A largely helical protein surface poses a mixed chemical problem: a binder must cover exposed nonpolar side chains while accommodating the charged groups between them. The surface here belonged to a type II toxin-antitoxin system RelE/ParE family toxin from Myxococcota, and the binder was a nanobody. All structures and binding outcomes described here were computed, and none was measured experimentally.

Target sequence: MKRTLRVLPDAEAELQSAAMWYEEKRRGLGIEFVAVVDRAFQSVLENPEACPVWRPDRPYRKRLLKRFPYVVFFSVDAATVEIVAVAHAKRRPGYWLDRRR

Starting nanobody: QVQLQESGGGLVQPGGSLRLSCIASGRTSSINFMGWFRQVPGKERTFVSGIGLLYNTTYYVNSVKGRFTISRDRAKNTVYLQMNSLKPEDTAVYYCAALELDDGATYWGQGTQVTVSS

Predicted structure:
Amino acid sequence: MKRTLRVLPDAEAELQSAAMWYEEKRRGLGIEFVAVVDRAFQSVLENPEACPVWRPDRPYRKRLLKRFPYVVFFSVDAATVEIVAVAHAKRRPGYWLDRRR
Amino acid sequence: QVQLQESGGGLVQPGGSLRLSCIASGRTSSINFMGWFRQVPGKERTFVSGIGLLYNTTYYVNSVKGRFTISRDRAKNTVYLQMNSLKPEDTAVYYCAALELDDGATYWGQGTQVTVSS
Repeated sequence: MKRTLRVLPDAEAELQSAAMWYEEKRRGLGIEFVAVVDRAFQSVLENPEACPVWRPDRPYRKRLLKRFPYVVFFSVDAATVEIVAVAHAKRRPGYWLDRRR
Repeated sequence: QVQLQESGGGLVQPGGSLRLSCIASGRTSSINFMGWFRQVPGKERTFVSGIGLLYNTTYYVNSVKGRFTISRDRAKNTVYLQMNSLKPEDTAVYYCAALELDDGATYWGQGTQVTVSS
């Protein structure tokens, strides 16, 4: 039985805000960002355990995005991959820890 | 290699609705993203909305959020744009686009006219 992927509302909002920011900087760049995120979500869903653990003793893994300075943070259990953040690499590490799983 | 066919444009009054369709054919297995651009005469095409084809991640420009909804039917290789609460500033030729991320290739349809007028 395959896992399902769930994107937390705050992570969805981060994705949308980043895509909008890139599209404002250069026409078409926001759609490239969305396509890269879409591919990353699929990749994480297919093989979440290939992604590095973020920190010891924390149940989160990370996936760096290609071509953009963003990181997808997620947790995984037997049934679900949960995307907790689509985070700019320069933001405070762990700022998303307050989000409910 | 990839052909895109739009339909669903037309003339509508402000506040009305239209649904655009785009059917993709040809070598579609490498397409990562499909979406809609629009163009007013004398201006460049601008992005409206799109959807990633692996996880269905969606994106909308601010001017259409809450009014337009993008969706797709995977079995038919078709992407839809439901346009509600149309305004005169939505008047444009709407182009379907498809993106191959790895090659940087973009494919375009021929466009469908949307006119919002009293």

Numbering runs sequentially along each chain, not by an antibody scheme. Swaps always name binder residues, and their contact partners are target residues. Each variant was built on and compared with the reference, the best design up to that point.

The first variant was Y55F+L99S. In CDR2, Y55 had packed against target L5 and F41 and hydrogen-bonded to the L5 backbone, while L99 in CDR3 only grazed A35. The variant was predicted to bind far worse and yielded no reliable pose. Losing the tyrosine hydroxyl or the leucine's nonpolar bulk could have been responsible.

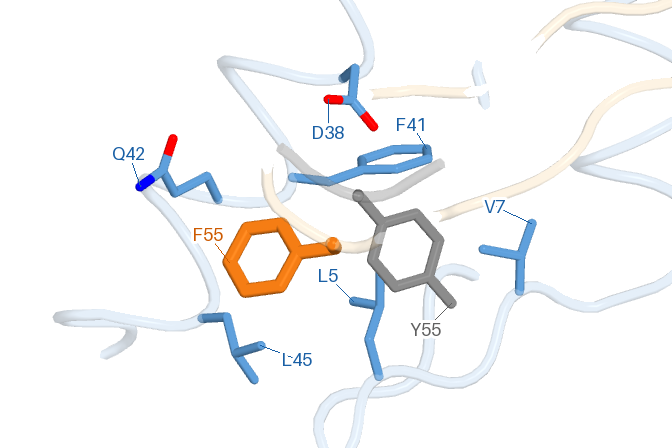
Y55F near target L5, D38 and F41, with the old side chain in gray, the new in orange and target residues in blue. Here and below, any dashes link polar atoms that lie close in one sampled model; the text goes by what most predictions agree on, which may be fewer bonds.

L54F+Y55T changed the same tyrosine and its neighbor L54, which lay against target R39 and Q42 and made a backbone hydrogen bond to D38. The calculation disfavored the pair. F54 met Q42 and E46, and T55 hydrogen-bonded to D38, but neither covered L5 or F41. In this setting, the loop apparently gave up nonpolar contact without replacing it.

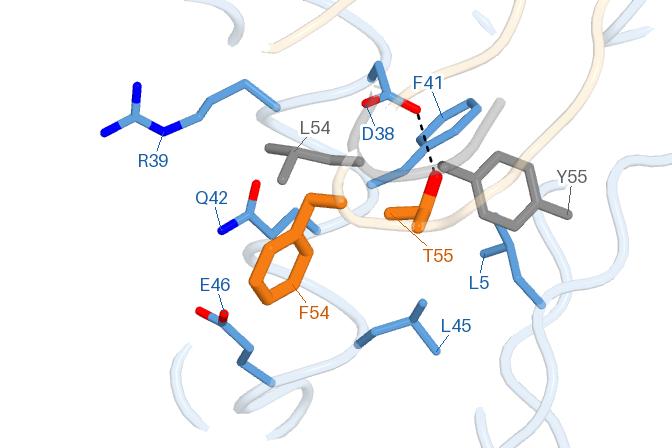
L54F+Y55T beside target L5, D38, F41, Q42 and E46.

G52F+L53A altered two CDR2 residues near target D38: the glycine brushed it, and the leucine's backbone hydrogen-bonded to it. Predicted binding was much worse, and the binder could not be placed with confidence. A phenyl ring may have been too large for the space at position 52.

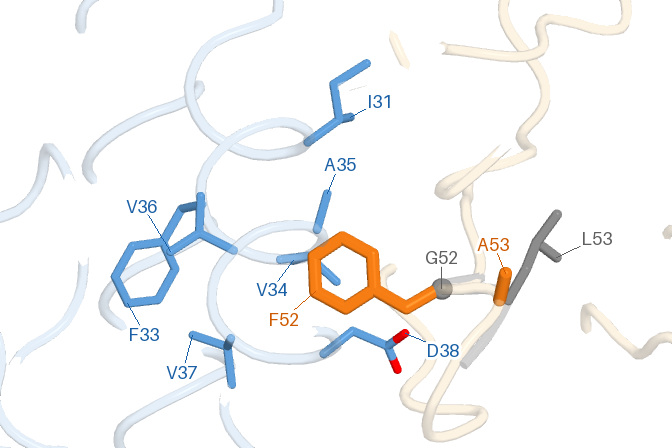
G52F+L53A laid onto the reference pose, near target V34, A35 and D38.

Y55S+A105Q removed the ring covering target L5 and F41 and enlarged a CDR3 residue with no steady contact. Together the swaps were expected to hurt. S55 hydrogen-bonded to D38, Q105 found no lasting partner, and the pose shifted. Again, a polar bond seemed insufficient payment for uncovered hydrophobic surface.

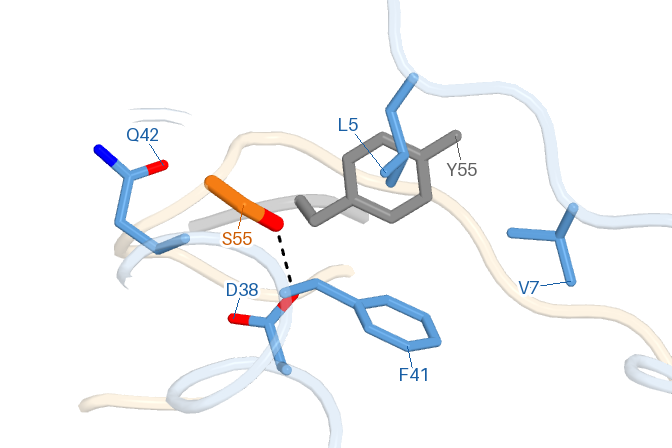
Y55S beside target L5, D38 and F41.

In L54R+D102E, arginine replaced the leucine lying on target R39 and Q42, and glutamate replaced the CDR3 aspartate salt-bridged to R39. This combination was strongly disfavored by the calculation, which found no dependable pose. The new positive charge may have been repelled by R39, or the longer acid may have fitted the bridge poorly.

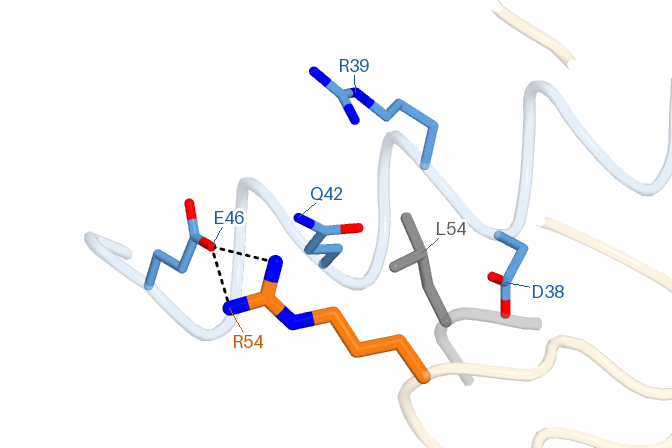
L54R near target D38, R39 and Q42.

T57I+T106I exchanged two threonines for isoleucines. T57 in CDR2 had touched target L15 and V34 and hydrogen-bonded to D38, whereas T106 in CDR3 had no stable partner. The variant was predicted to bind far better and became the reference. I57 packed against E12 and L15, and I106 lightly touched G28 and I31. Elsewhere, binder N32 gained contact with A35, and framework F37 and F47 with E23 and M20, respectively. Added nonpolar surface and a reseated interface plausibly outweighed the lost hydrogen bonds, though neither swap was tested alone.

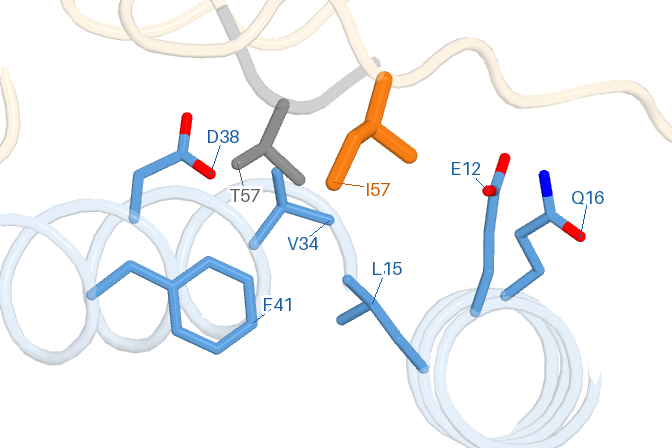
T57I among target E12, L15, V34 and D38.

L54T+Y55G shrank both residues at the CDR2 tip. By now L54 rested on target D38 and Q42, and Y55 spread across L5, D38, F41, Q42 and L45. The expected damage was large. T54 hydrogen-bonded to D38 and touched F41, but G55 made only glancing contact. With no large side chain at either position, the patch was probably poorly covered.

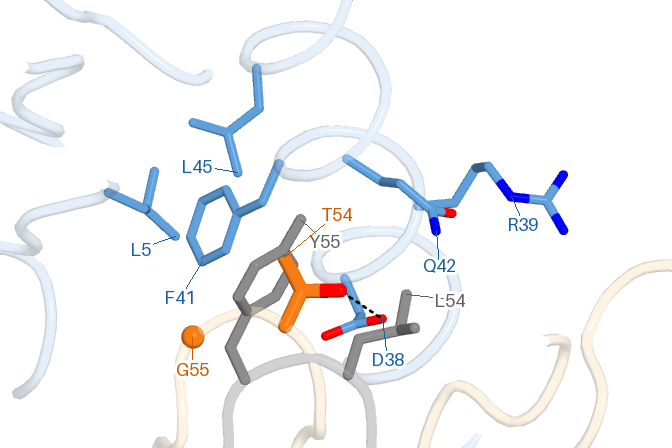
L54T+Y55G facing target L5, D38, F41 and L45.

G52V+L99P replaced the glycine skimming target V34 and D38 and the leucine now packed against I31 and E32. The calculation strongly disfavored it. V52 added no real packing, and P99 kept only I31. A branched residue at 52 or a proline at the base of CDR3 may have strained the backbone, which the contacts alone could not establish.

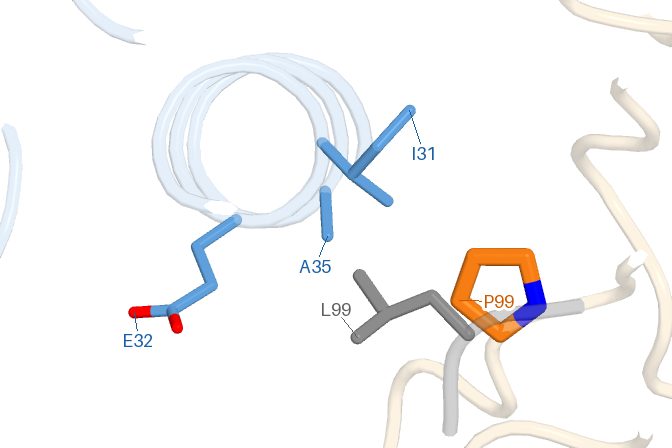
L99P beside target I31, E32 and A35.

L54F+Y55T was then tried on the reference carrying both isoleucines, where L54 touched target D38 and Q42 and Y55 covered the patch around F41. This time the pair was predicted to bind better, and it was carried forward. F54 took over contacts with L5, D38, F41 and Q42, while T55 also touched F41. The earlier swaps had apparently repositioned the loop so that a ring at 54 could do the work of one at 55. The same pair could thus have opposite predicted effects in different surroundings.

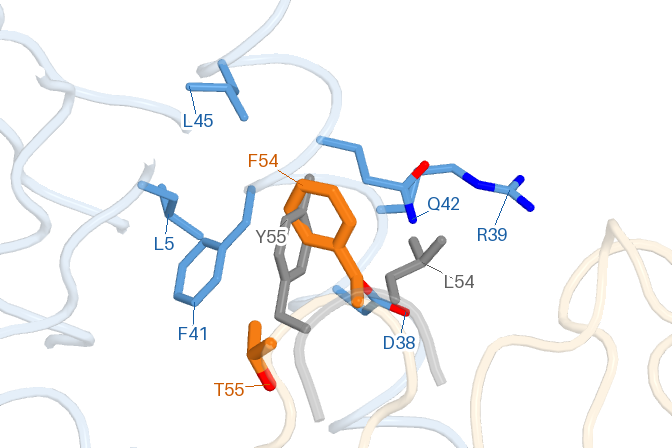
L54F+Y55T near target L5, D38, F41 and Q42.

Y59L+L99S involved the CDR2 tyrosine spanning target L15, Q16, A19, M20 and V34, along with the leucine on I31 and E32. Binding was predicted to be far worse. L59 no longer reached L15 or M20, and S99 only skimmed its neighbors. Thinner packing at two separate places was the likely cost.

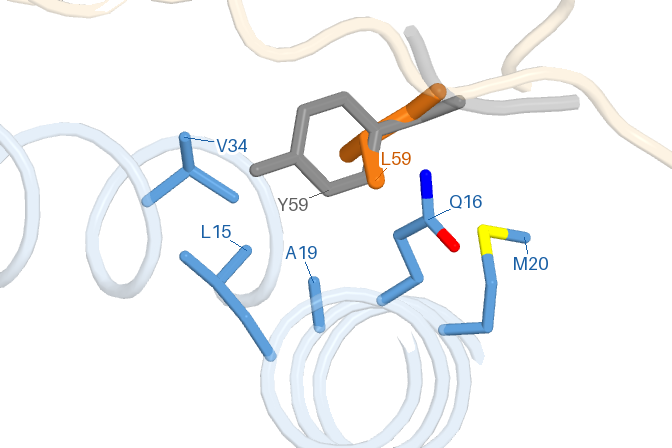
Y59L facing target L15, Q16, A19, M20 and V34.

Y59F+D102K took the hydroxyl off that tyrosine and reversed the charge paired with target R39. These swaps were expected to hurt. F59 retained A19, M20 and V34 but lost L15 and Q16, and K102 made no persistent contact. Lysine cannot form a salt bridge with arginine, a plausible penalty, although the shorter reach of F59 may also have mattered.

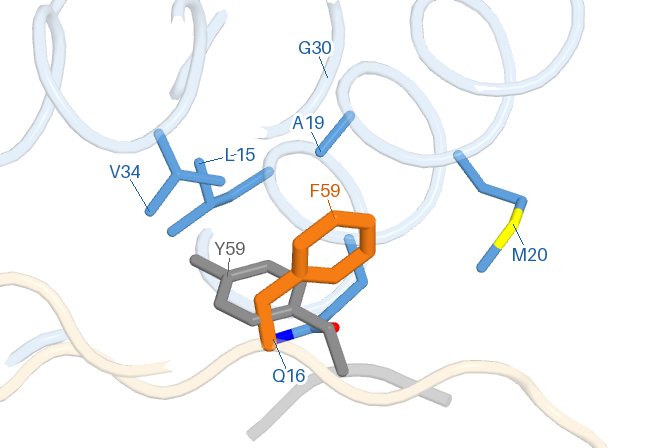
Y59F near target L15, Q16, A19, M20 and V34.

G52S+T55I changed the glycine just touching target V34 and the threonine against F41. Predicted binding was essentially unchanged, so the reference was kept. S52 hydrogen-bonded to D38, and I55 maintained the F41 contact. Both positions seemed to tolerate these modest changes, unless a gain and a loss canceled.

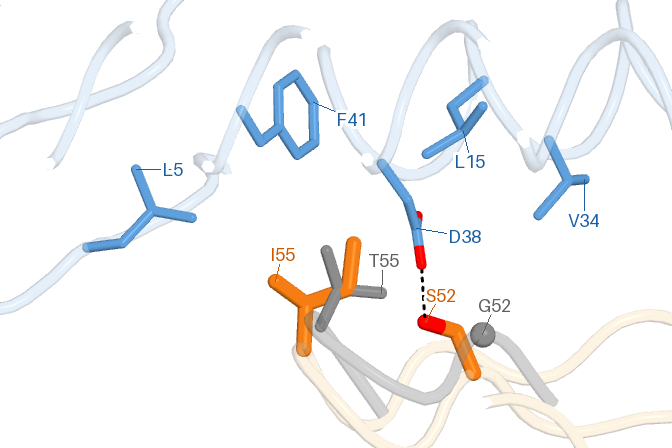
G52S+T55I beside target V34, D38 and F41.

F33L+F54W altered two rings: binder F33 in CDR1, on target I31 and V34, and F54, on L5, D38, F41 and Q42. The calculation disfavored this by a wide margin. L33 kept its partners and added A35, but W54 touched only Q42, and several contacts elsewhere disappeared. The larger indole may not have fitted where the phenyl ring had.

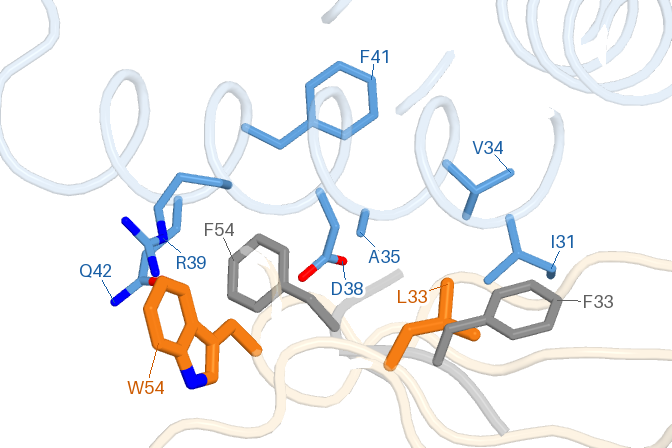
F33L+F54W near target I31, V34, F41 and Q42.

F33L+F54S replaced the same two rings, this time with a small polar residue at 54. It too was predicted to bind far worse. S54 engaged only target Q42, with a hydrogen bond and some packing. Both variants had lost the contact between position 54 and F41, but both also carried F33L, so the blame could not be divided.

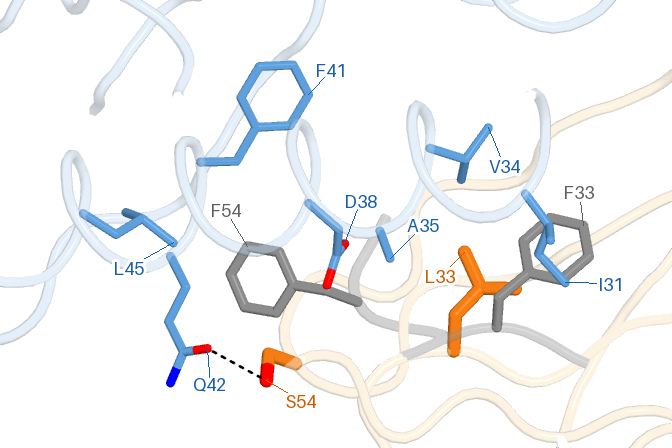
F33L+F54S near target I31, V34, F41 and Q42.

G52A+L99V added a methyl group to the glycine near target V34 and shortened the leucine on I31 and E32. The pair was favored by the calculation and became the reference. A52 packed against D38, and V99 sat between I31 and A35. Binder N32 gained a hydrogen bond to R39, and F54 reached L45. Small adjustments in nonpolar volume may have let the surfaces fit more closely.

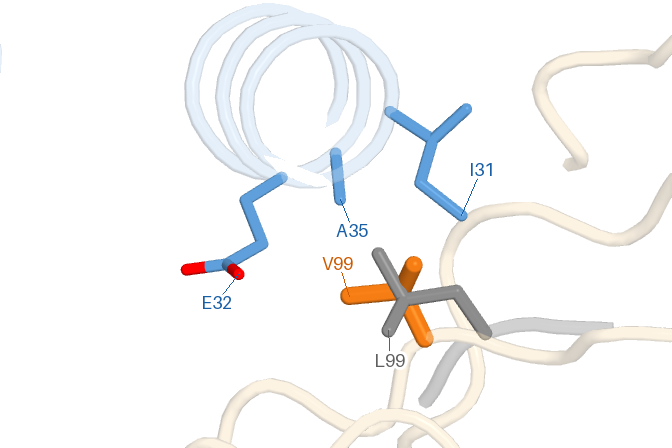
L99V beside target I31, E32 and A35.

N32S+F54I changed the CDR1 asparagine that touched target A35 and hydrogen-bonded to R39, and the ring lying on F41, Q42 and L45. The result was predicted to bind worse. S32 merely brushed D38, I54 packed only against D38, and framework F37 lost its contacts. The shorter side chains probably could not reach their former partners.

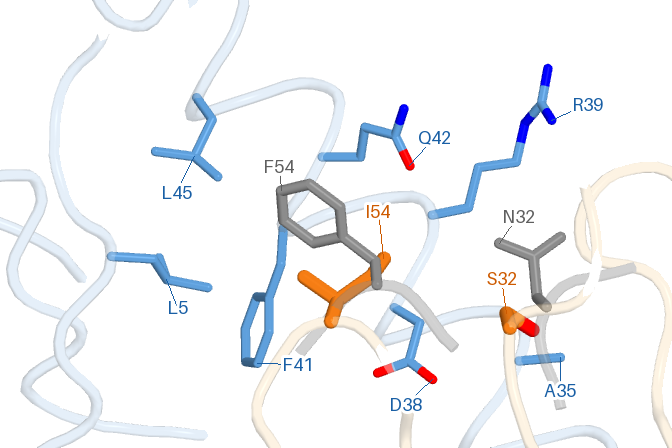
N32S+F54I near target A35, D38, R39 and F41.

F33E+T55Y put an acid in place of the ring on target I31 and V34, and a tyrosine in place of the threonine that touched F41 and hydrogen-bonded to D38. It was expected to hurt badly. Y55 reached L5, V7 and F41, but E33 lay against I31, V34 and A35, and binder D102 lost its salt bridge. Burying a charge among nonpolar groups may have cost more than the tyrosine could repay.

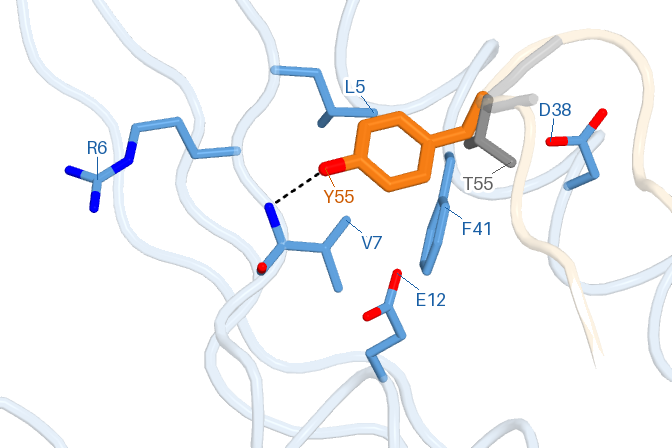
T55Y beside target L5, V7, D38 and F41.

The best design overall carried G52A+L54F+Y55T+T57I+L99V+T106I. It was predicted to bind far better than the starting nanobody, and its interface was modelled with confidence.

Final nanobody: QVQLQESGGGLVQPGGSLRLSCIASGRTSSINFMGWFRQVPGKERTFVSGIALFTNITYYVNSVKGRFTISRDRAKNTVYLQMNSLKPEDTAVYYCAAVELDDGAIYWGQGTQVTVSS

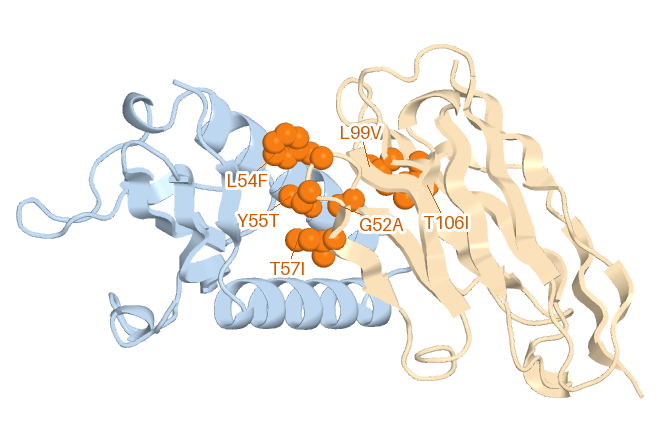
The final complex, with the target in pale blue, the binder in pale orange and side chains that differ from the start as orange spheres.

The predictions favored broad nonpolar coverage of this target. Binder F33, V99, L101 and I106 covered the stretch around target I31, V34 and A35, supported by framework F37 and F47, while Y59 spanned L15, Q16, M20 and V34. The patch around target F41 appeared to need an aromatic ring from CDR2, best supplied in the end by F54 with a compact neighbor at 55. Position 52 suited a small residue and 99 a compact aliphatic one. Isoleucines at 57 and 106 were favored as a pair, although I57 kept no clear contact in the final model.

Polar groups were best placed where they had partners: binder T55 and the F54 backbone with target D38, the T58 backbone with Q16, and N32 and the acidic D102 with R39. The calculation disfavored variants that left F41 poorly covered, put bulk at 52, serine or proline at 99, or a positive charge near R39, or replaced the binder's F33 or Y59. Because every swap came paired with another, these preferences were inferences, and they depended on the rest of the interface.